A tyrosine flanked by hydrophobic side chains lies in a helical patch of methionyl-tRNA formyltransferase from Bacillota, with several acidic residues nearby. This enzyme is the target, and the binder is a 119-residue nanobody.

Target sequence: MRVIFMGTTPFSVVILQQLLDDGHEVVAVVTQPDRPFGRKRILKASPVKELALERGIDVLQPERIRDSVEDVLSYKPDLIMTCAYGQLVPRKILEAPKYLALNVHASLLPKYRGGAPMHWSIIKGEKETGVTLMRMDVGMDSGGMLSSRTVQIEDEDMMSDVEAKLMEVSKSLIHTDLPLYLDGKLDFVEQDPDQVTFAYTISREDEYIDFSRNVVDVYNHIRGLIS

Starting nanobody: QVKLQESGGGLVQPGGSLRLSCASSVPISSFNFLGWYRQAPGKQRELVAGIFRRGNTVYADSVKGRFTISRDDAKNTVFLQMNSLTTEDTAVYYCNAFKRTRYDESDYWGQGTQVTVSS

Nothing here is measured: all structures and outcomes are computed predictions. Numbering runs sequentially along each chain rather than by an antibody scheme, which makes that target tyrosine Y219. Every substitution is in the nanobody, and each design is built on and compared with the running best, initially the starting sequence.

## Design 1: position 33

Q: What does F33→L, in CDR1, do to the starting nanobody?

A: It brings a predicted loss. The phenylalanine rests against target Y219 and I222, whereas the leucine version cannot be placed on the target reliably. In this sequence, the ring may help seat the loop.

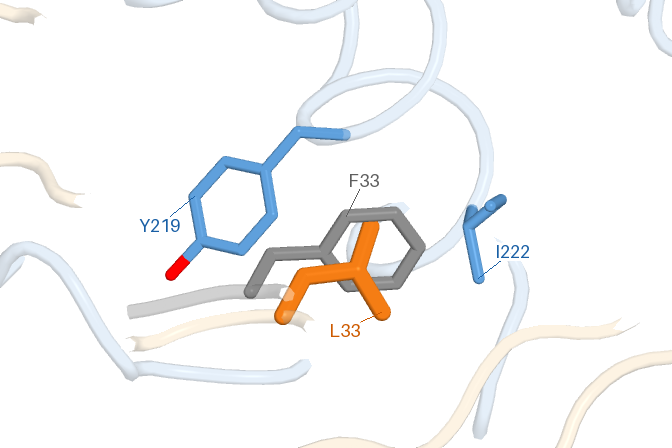
F33→L beside target Y219 and I222, with the old side chain gray, the new one orange and target residues blue. These views use one predicted model apiece and draw its polar contacts as dashes; the text follows the consensus of the predictions, so the two can differ.

## Design 2: position 33

Q: How does isoleucine fare at the same place, as F33→I?

A: It scores far below the running best. No dependable arrangement replaces the one in which the ring meets target Y219 and I222. Isoleucine branches closer to the backbone than leucine, which may make it a more awkward fit.

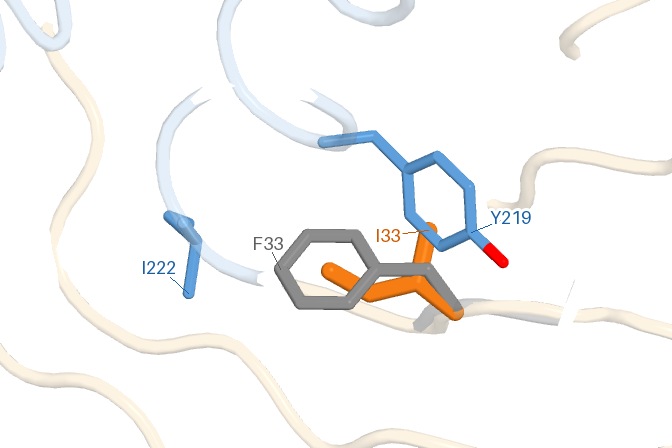
F33→I, with the variant laid onto the earlier design's pose, near target Y219 and I222.

## Design 3: positions 53 and 59

Q: What follows from moving a positive charge within CDR2 through R53→L/Y59→R?

A: A large predicted loss follows. R53 forms a salt bridge with target E156, which leucine cannot do, and Y59 grazes target F211, a nonpolar neighbour for an incoming arginine. The new complex is too uncertain to read, and either substitution could be responsible.

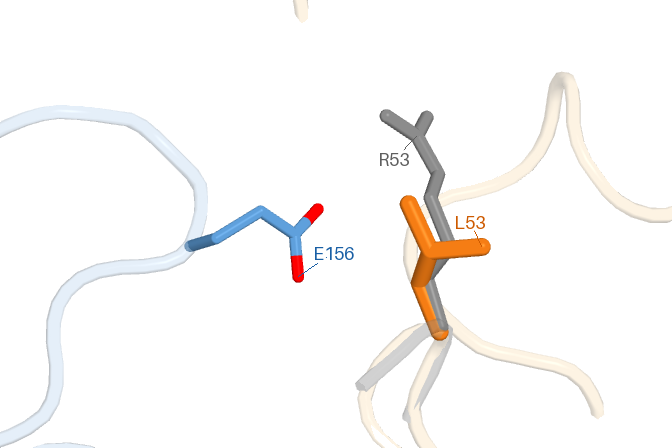
R53→L next to target E156.

## Design 4: position 52

Q: How does the CDR2 substitution F52→L compare with the running best?

A: It underperforms in silico. The phenylalanine spans target M158, Y219, I222, R223 and I226, while leucine reaches only Y219. In this setting, the smaller side chain seems to leave much of a largely hydrophobic surface uncovered.

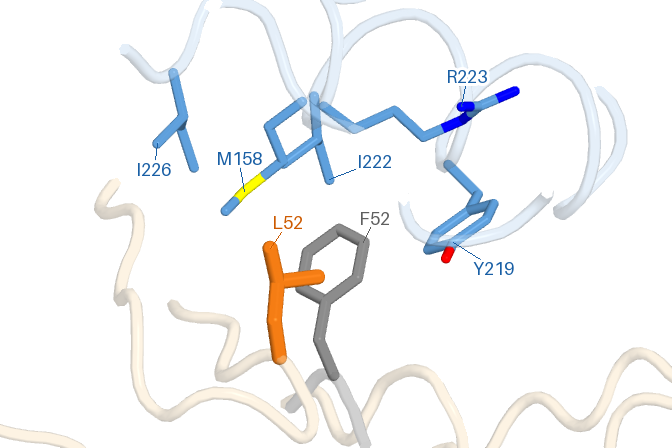
F52→L among target M158, Y219, I222, R223 and I226.

## Design 5: positions 98 and 106

Q: What happens when CDR3 takes F98→L/S106→P?

A: The pair gives a predicted gain and becomes the running best. L98 keeps the old ring's contacts with target V215 and Y219 but gives up V216. Neither serine nor proline at 106 touches the target consistently.

Elsewhere, binder Y37 meets target V215, R54 forms a salt bridge with target E156, and T101 gains a backbone hydrogen bond to target K127. Binder R100 no longer sits near the like charge of K127, although N32 loses its hydrogen bond to target E156 and F33 leaves target I222. A smaller side chain, a stiffer loop or both may let CDR3 settle differently.

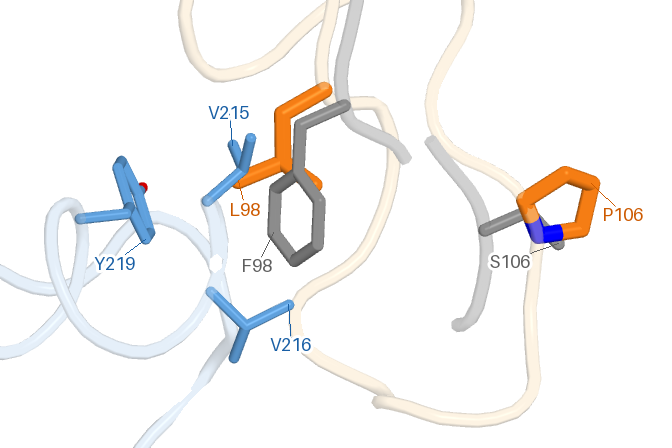
F98→L/S106→P with target V215, V216 and Y219.

## Design 6: positions 58 and 96

Q: What is the effect of added polarity in CDR2 and CDR3, through V58→T/N96→D?

A: The design scores below the running best. Threonine preserves valine's contact with target I222, but aspartate only skims target V215, where asparagine sits snugly. Framework residues E46 and W109 also part from target S212 and V215, respectively. Polarity may be costly beside these hydrophobic residues, though the two effects cannot be separated.

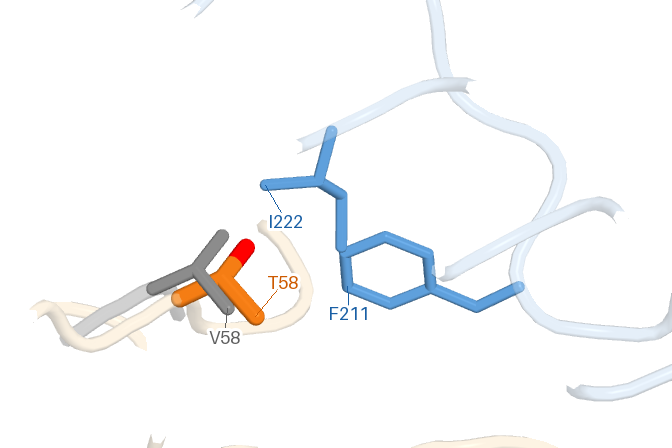
V58→T near target F211 and I222.

## Design 7: position 98

Q: What comes of shortening this CDR3 side chain further, with L98→V?

A: The predicted loss is large. Leucine lies against target V215 and Y219, whereas valine scarcely reaches V215. Binder T101 also loses its backbone hydrogen bond to target K127. Valine is probably too short, or branched too near the backbone, to fill the space.

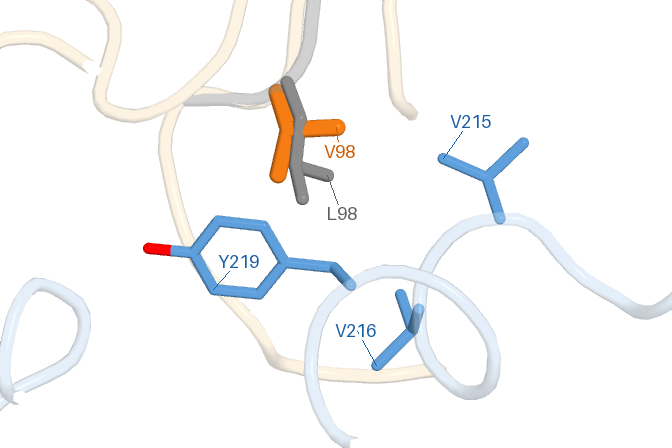
L98→V facing target V215, V216 and Y219.

## Design 8: positions 33 and 101

Q: Where does F33→M/T101→Y, in CDR1 and CDR3, leave the nanobody?

A: It scores below the running best. Methionine maintains the contact with target Y219. Tyrosine at 101 still touches target D155 and Y219 and adds R223, but it forfeits threonine's hydrogen bonds to target K127 and D155. Binder N32 and F52 also come away from Y219. Bulk may be a poor trade for those bonds, although methionine could contribute too.

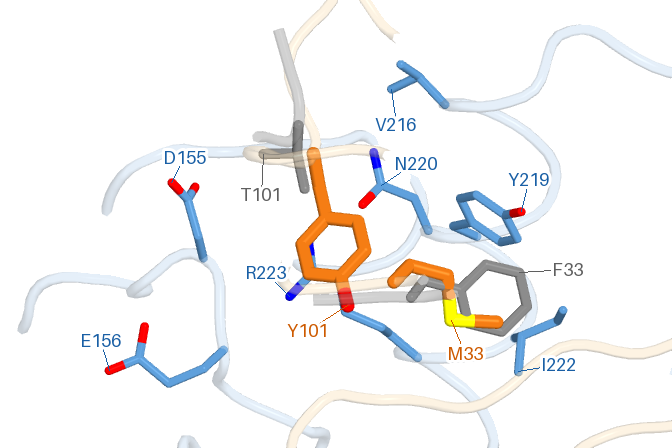
F33→M/T101→Y with target residues including D155, Y219, I222 and R223.

## Design 9: positions 52 and 58

Q: How does CDR2 respond to F52→L/V58→N?

A: The design underperforms badly in silico. L52 retains target M158, Y219 and I222 but not I226, and N58 touches target F211 as well as I222. In the framework, L47 loses its backbone-to-backbone hydrogen bond with F211, and Y37 leaves target V215. A polar amide on this hydrophobic surface may push the framework out of position.

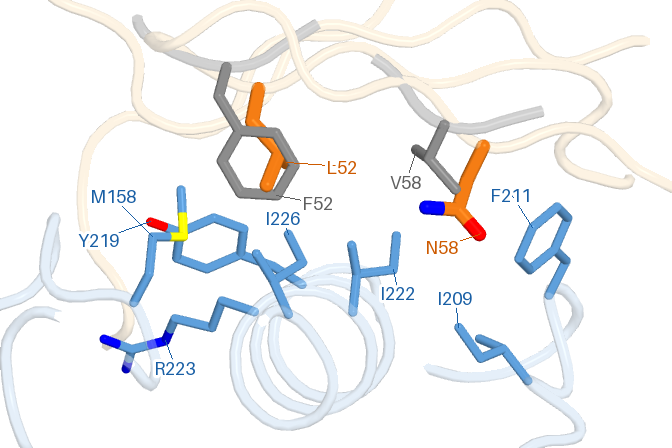
F52→L/V58→N with target residues including M158, F211, Y219 and I222.

## Design 10: position 52

Q: What does F52→L do alone, now that the running best carries L98 and P106?

A: It outperforms that sequence in silico and is carried forward. Leucine holds target M158, Y219 and I222, and binder N56 takes over the contact with target I226. F33 gains target V215 and I222, while R53 loses its salt bridge to target E156.

The same substitution is a predicted loss in design 4, so its effect depends on CDR3, perhaps through how the nanobody sits. Design 9 differs from this one only by V58→N, which ties that large loss to the asparagine.

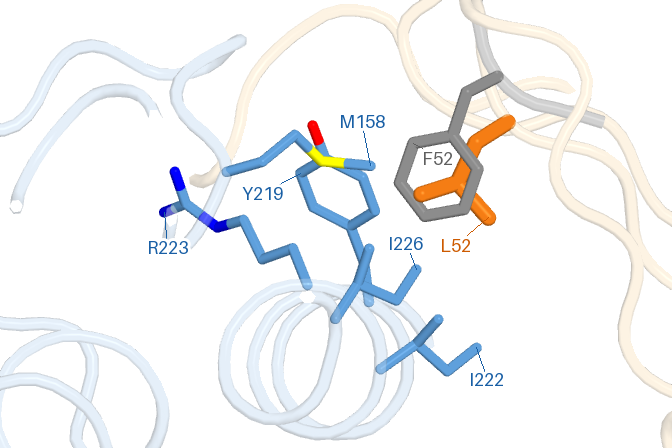
F52→L surrounded by target M158, Y219, I222, R223 and I226.

## Design 11: positions 32 and 52

Q: What results from N32→D/L52→F, which adds a charge to CDR1 and restores the CDR2 ring?

A: The result is a large predicted loss. N32 lies against target D155, E156 and Y219, and L52 against M158, Y219 and I222, but the variant has no trustworthy placement. It amounts to design 5 plus N32→D, which points to the aspartate, plausibly repelled by the target's acidic loop.

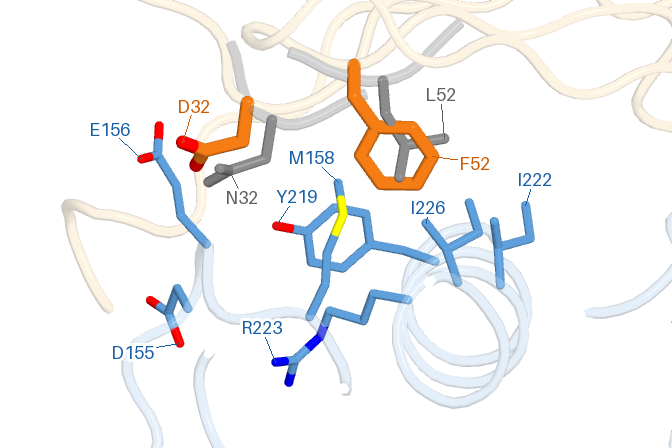
N32→D/L52→F with target residues including D155, E156, M158 and Y219.

## Design 12: positions 33 and 101

Q: How do two smaller side chains, F33→L/T101→S, compare?

A: They score about level with the running best and are not kept. L33 stays on target Y219 but releases V215 and I222. Serine lacks threonine's side-chain hydrogen bonds to target K127 and D155, yet has backbone hydrogen bonds to both and also bonds to target N220 and R223. A small hydroxyl residue appears to fit, though opposing effects could be cancelling.

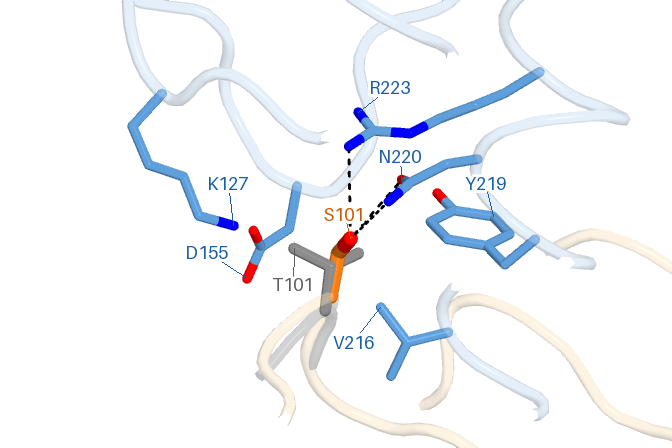
T101→S with target residues including K127, D155, N220 and R223.

## Design 13: positions 33 and 107

Q: What if that leucine comes with a different CDR3 substitution, as F33→L/D107→S?

A: This design scores above the running best and replaces it. L33 again keeps only target Y219, and serine has a fainter contact with target V215 than aspartate does. Meanwhile, binder E46, P106 and W109 gain contacts with target S212, V216 and V215, respectively. Removing a charge beside the valines may help neighbouring residues close in, but D107→S is not tested alone.

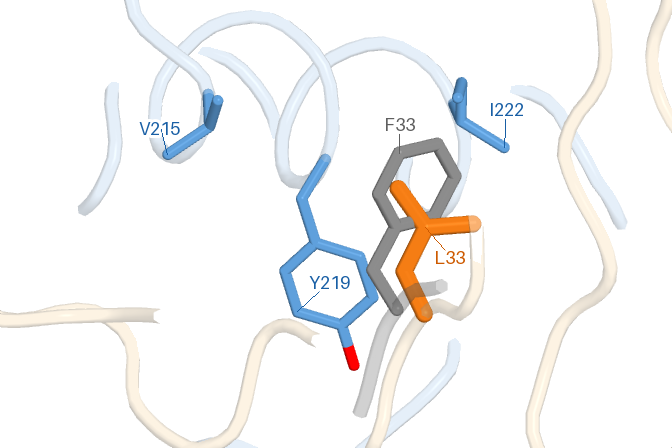
F33→L alongside target V215, Y219 and I222.

## Design 14: positions 98 and 100

Q: How does CDR3 fare with L98→N/R100→E?

A: The design scores far below the running best. L98 covers target V215, V216 and Y219, while R100 only brushes D155 and V216, and the variant's contacts cannot be predicted with confidence. Asparagine probably suits the hydrophobic patch poorly, and glutamate may be repelled by target D155.

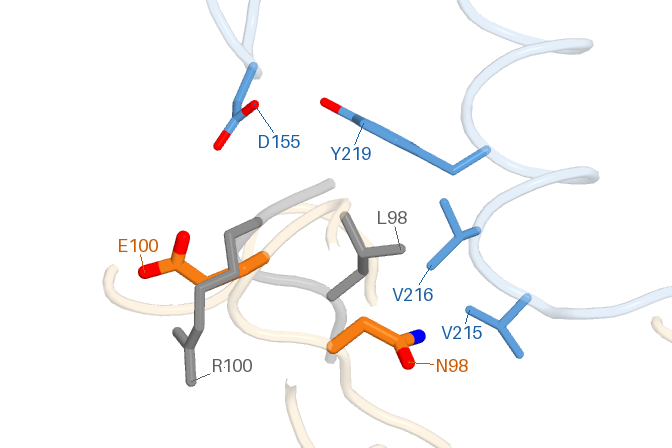
L98→N/R100→E near target D155, V215, V216 and Y219.

## Design 15: positions 54 and 98

Q: What is the outcome of R54→K/L98→P, in CDR2 and CDR3?

A: It is a large predicted loss. R54 leans on target M158 and forms a salt bridge with D161, and L98 covers the patch around target Y219. Lysine keeps the charge but has a different hydrogen-bonding geometry, while proline shortens the side chain and constrains the backbone. With no reliable complex to inspect, the cause stays open.

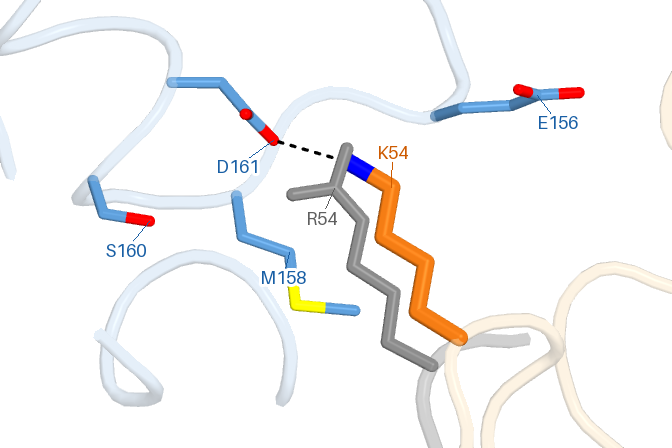
R54→K with target E156, M158, S160 and D161.

## Design 16: positions 101 and 103

Q: What does T101→F/Y103→R do in the middle of CDR3?

A: It underperforms in silico by a wide margin. Phenylalanine still touches target D155 and Y219, but of threonine's hydrogen bonds it keeps only the backbone one to target K127. Y103 lies along target N214, V216 and D217 and hydrogen-bonds to the last, whereas arginine holds only D217, with a salt bridge. That new charge pair apparently cannot offset what the two positions surrender.

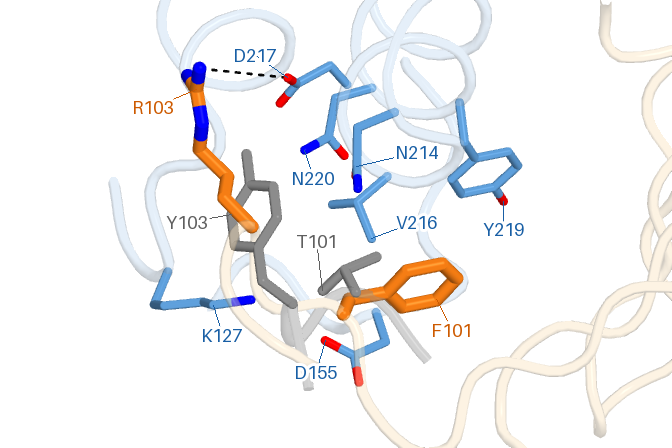
T101→F/Y103→R with target residues including K127, D155, N214, V216 and D217.

## Design 17: position 101

Q: How does a longer polar side chain, T101→Q, perform?

A: It gives a predicted loss. Glutamine retains the backbone hydrogen bonds to target K127 and D155, stays against Y219 and adds a bond to target N220. Threonine's side-chain bonds to K127 and D155 vanish, as does the contact between binder W109 and target V215. Polarity alone seems insufficient here, and a compact shape probably matters as well.

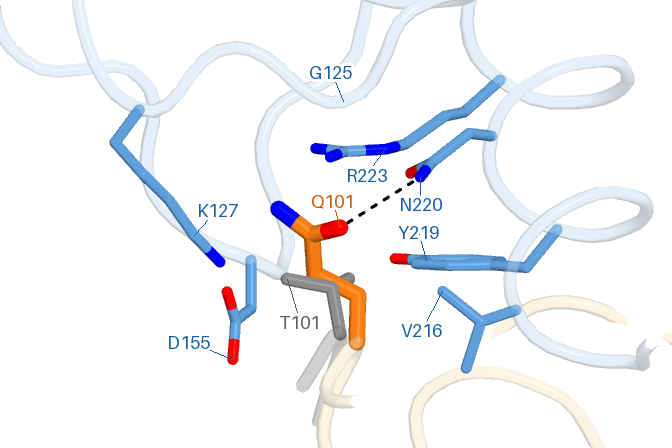
T101→Q with target residues including K127, D155, Y219 and N220.

## What the predictions favor

Design 13 is the overall best and scores far above the start, with a confidently predicted interface. It carries F33→L/F52→L/F98→L/S106→P/D107→S.

Final nanobody: QVKLQESGGGLVQPGGSLRLSCASSVPISSFNLLGWYRQAPGKQRELVAGILRRGNTVYADSVKGRFTISRDDAKNTVFLQMNSLTTEDTAVYYCNALKRTRYDEPSYWGQGTQVTVSS

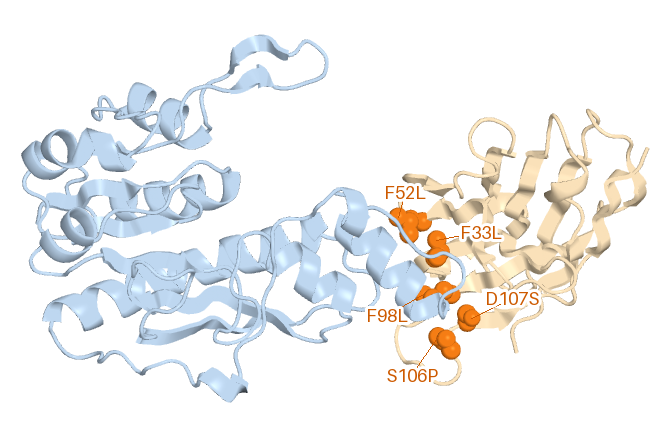
The whole final complex, with the target pale blue, the binder pale orange and the side chains that differ from the start as orange spheres.

The predictions favor medium-sized hydrophobic side chains around target Y219, supplied by leucines at binder positions 33, 52 and 98. L98 also covers target V215 and V216, and L52 reaches M158 and I222. Context matters, since the leucines at 33 and 52 each score below phenylalanine in the starting sequence and appear in gains only with an altered CDR3. Nonpolar V58 suits target I222, binder Y37, P106 and W109 gather around target V215, and framework L47 pairs its backbone with target F211.

At the polar rim, the modelled interface favors a small hydroxyl residue at binder position 101 for target K127 and D155, tyrosine at 103 for target D217, and arginine at 54 for target D161, although the last two are only ever changed in pairs.

The predictions argue against aspartate at 32 beside the target's acidic loop, isoleucine at 33, asparagine at 58, valine at 98 and glutamine at 101. Less directly, the paired substitutions also warn against asparagine or proline at 98, aromatic rings at 101 and negative charge beside target V215.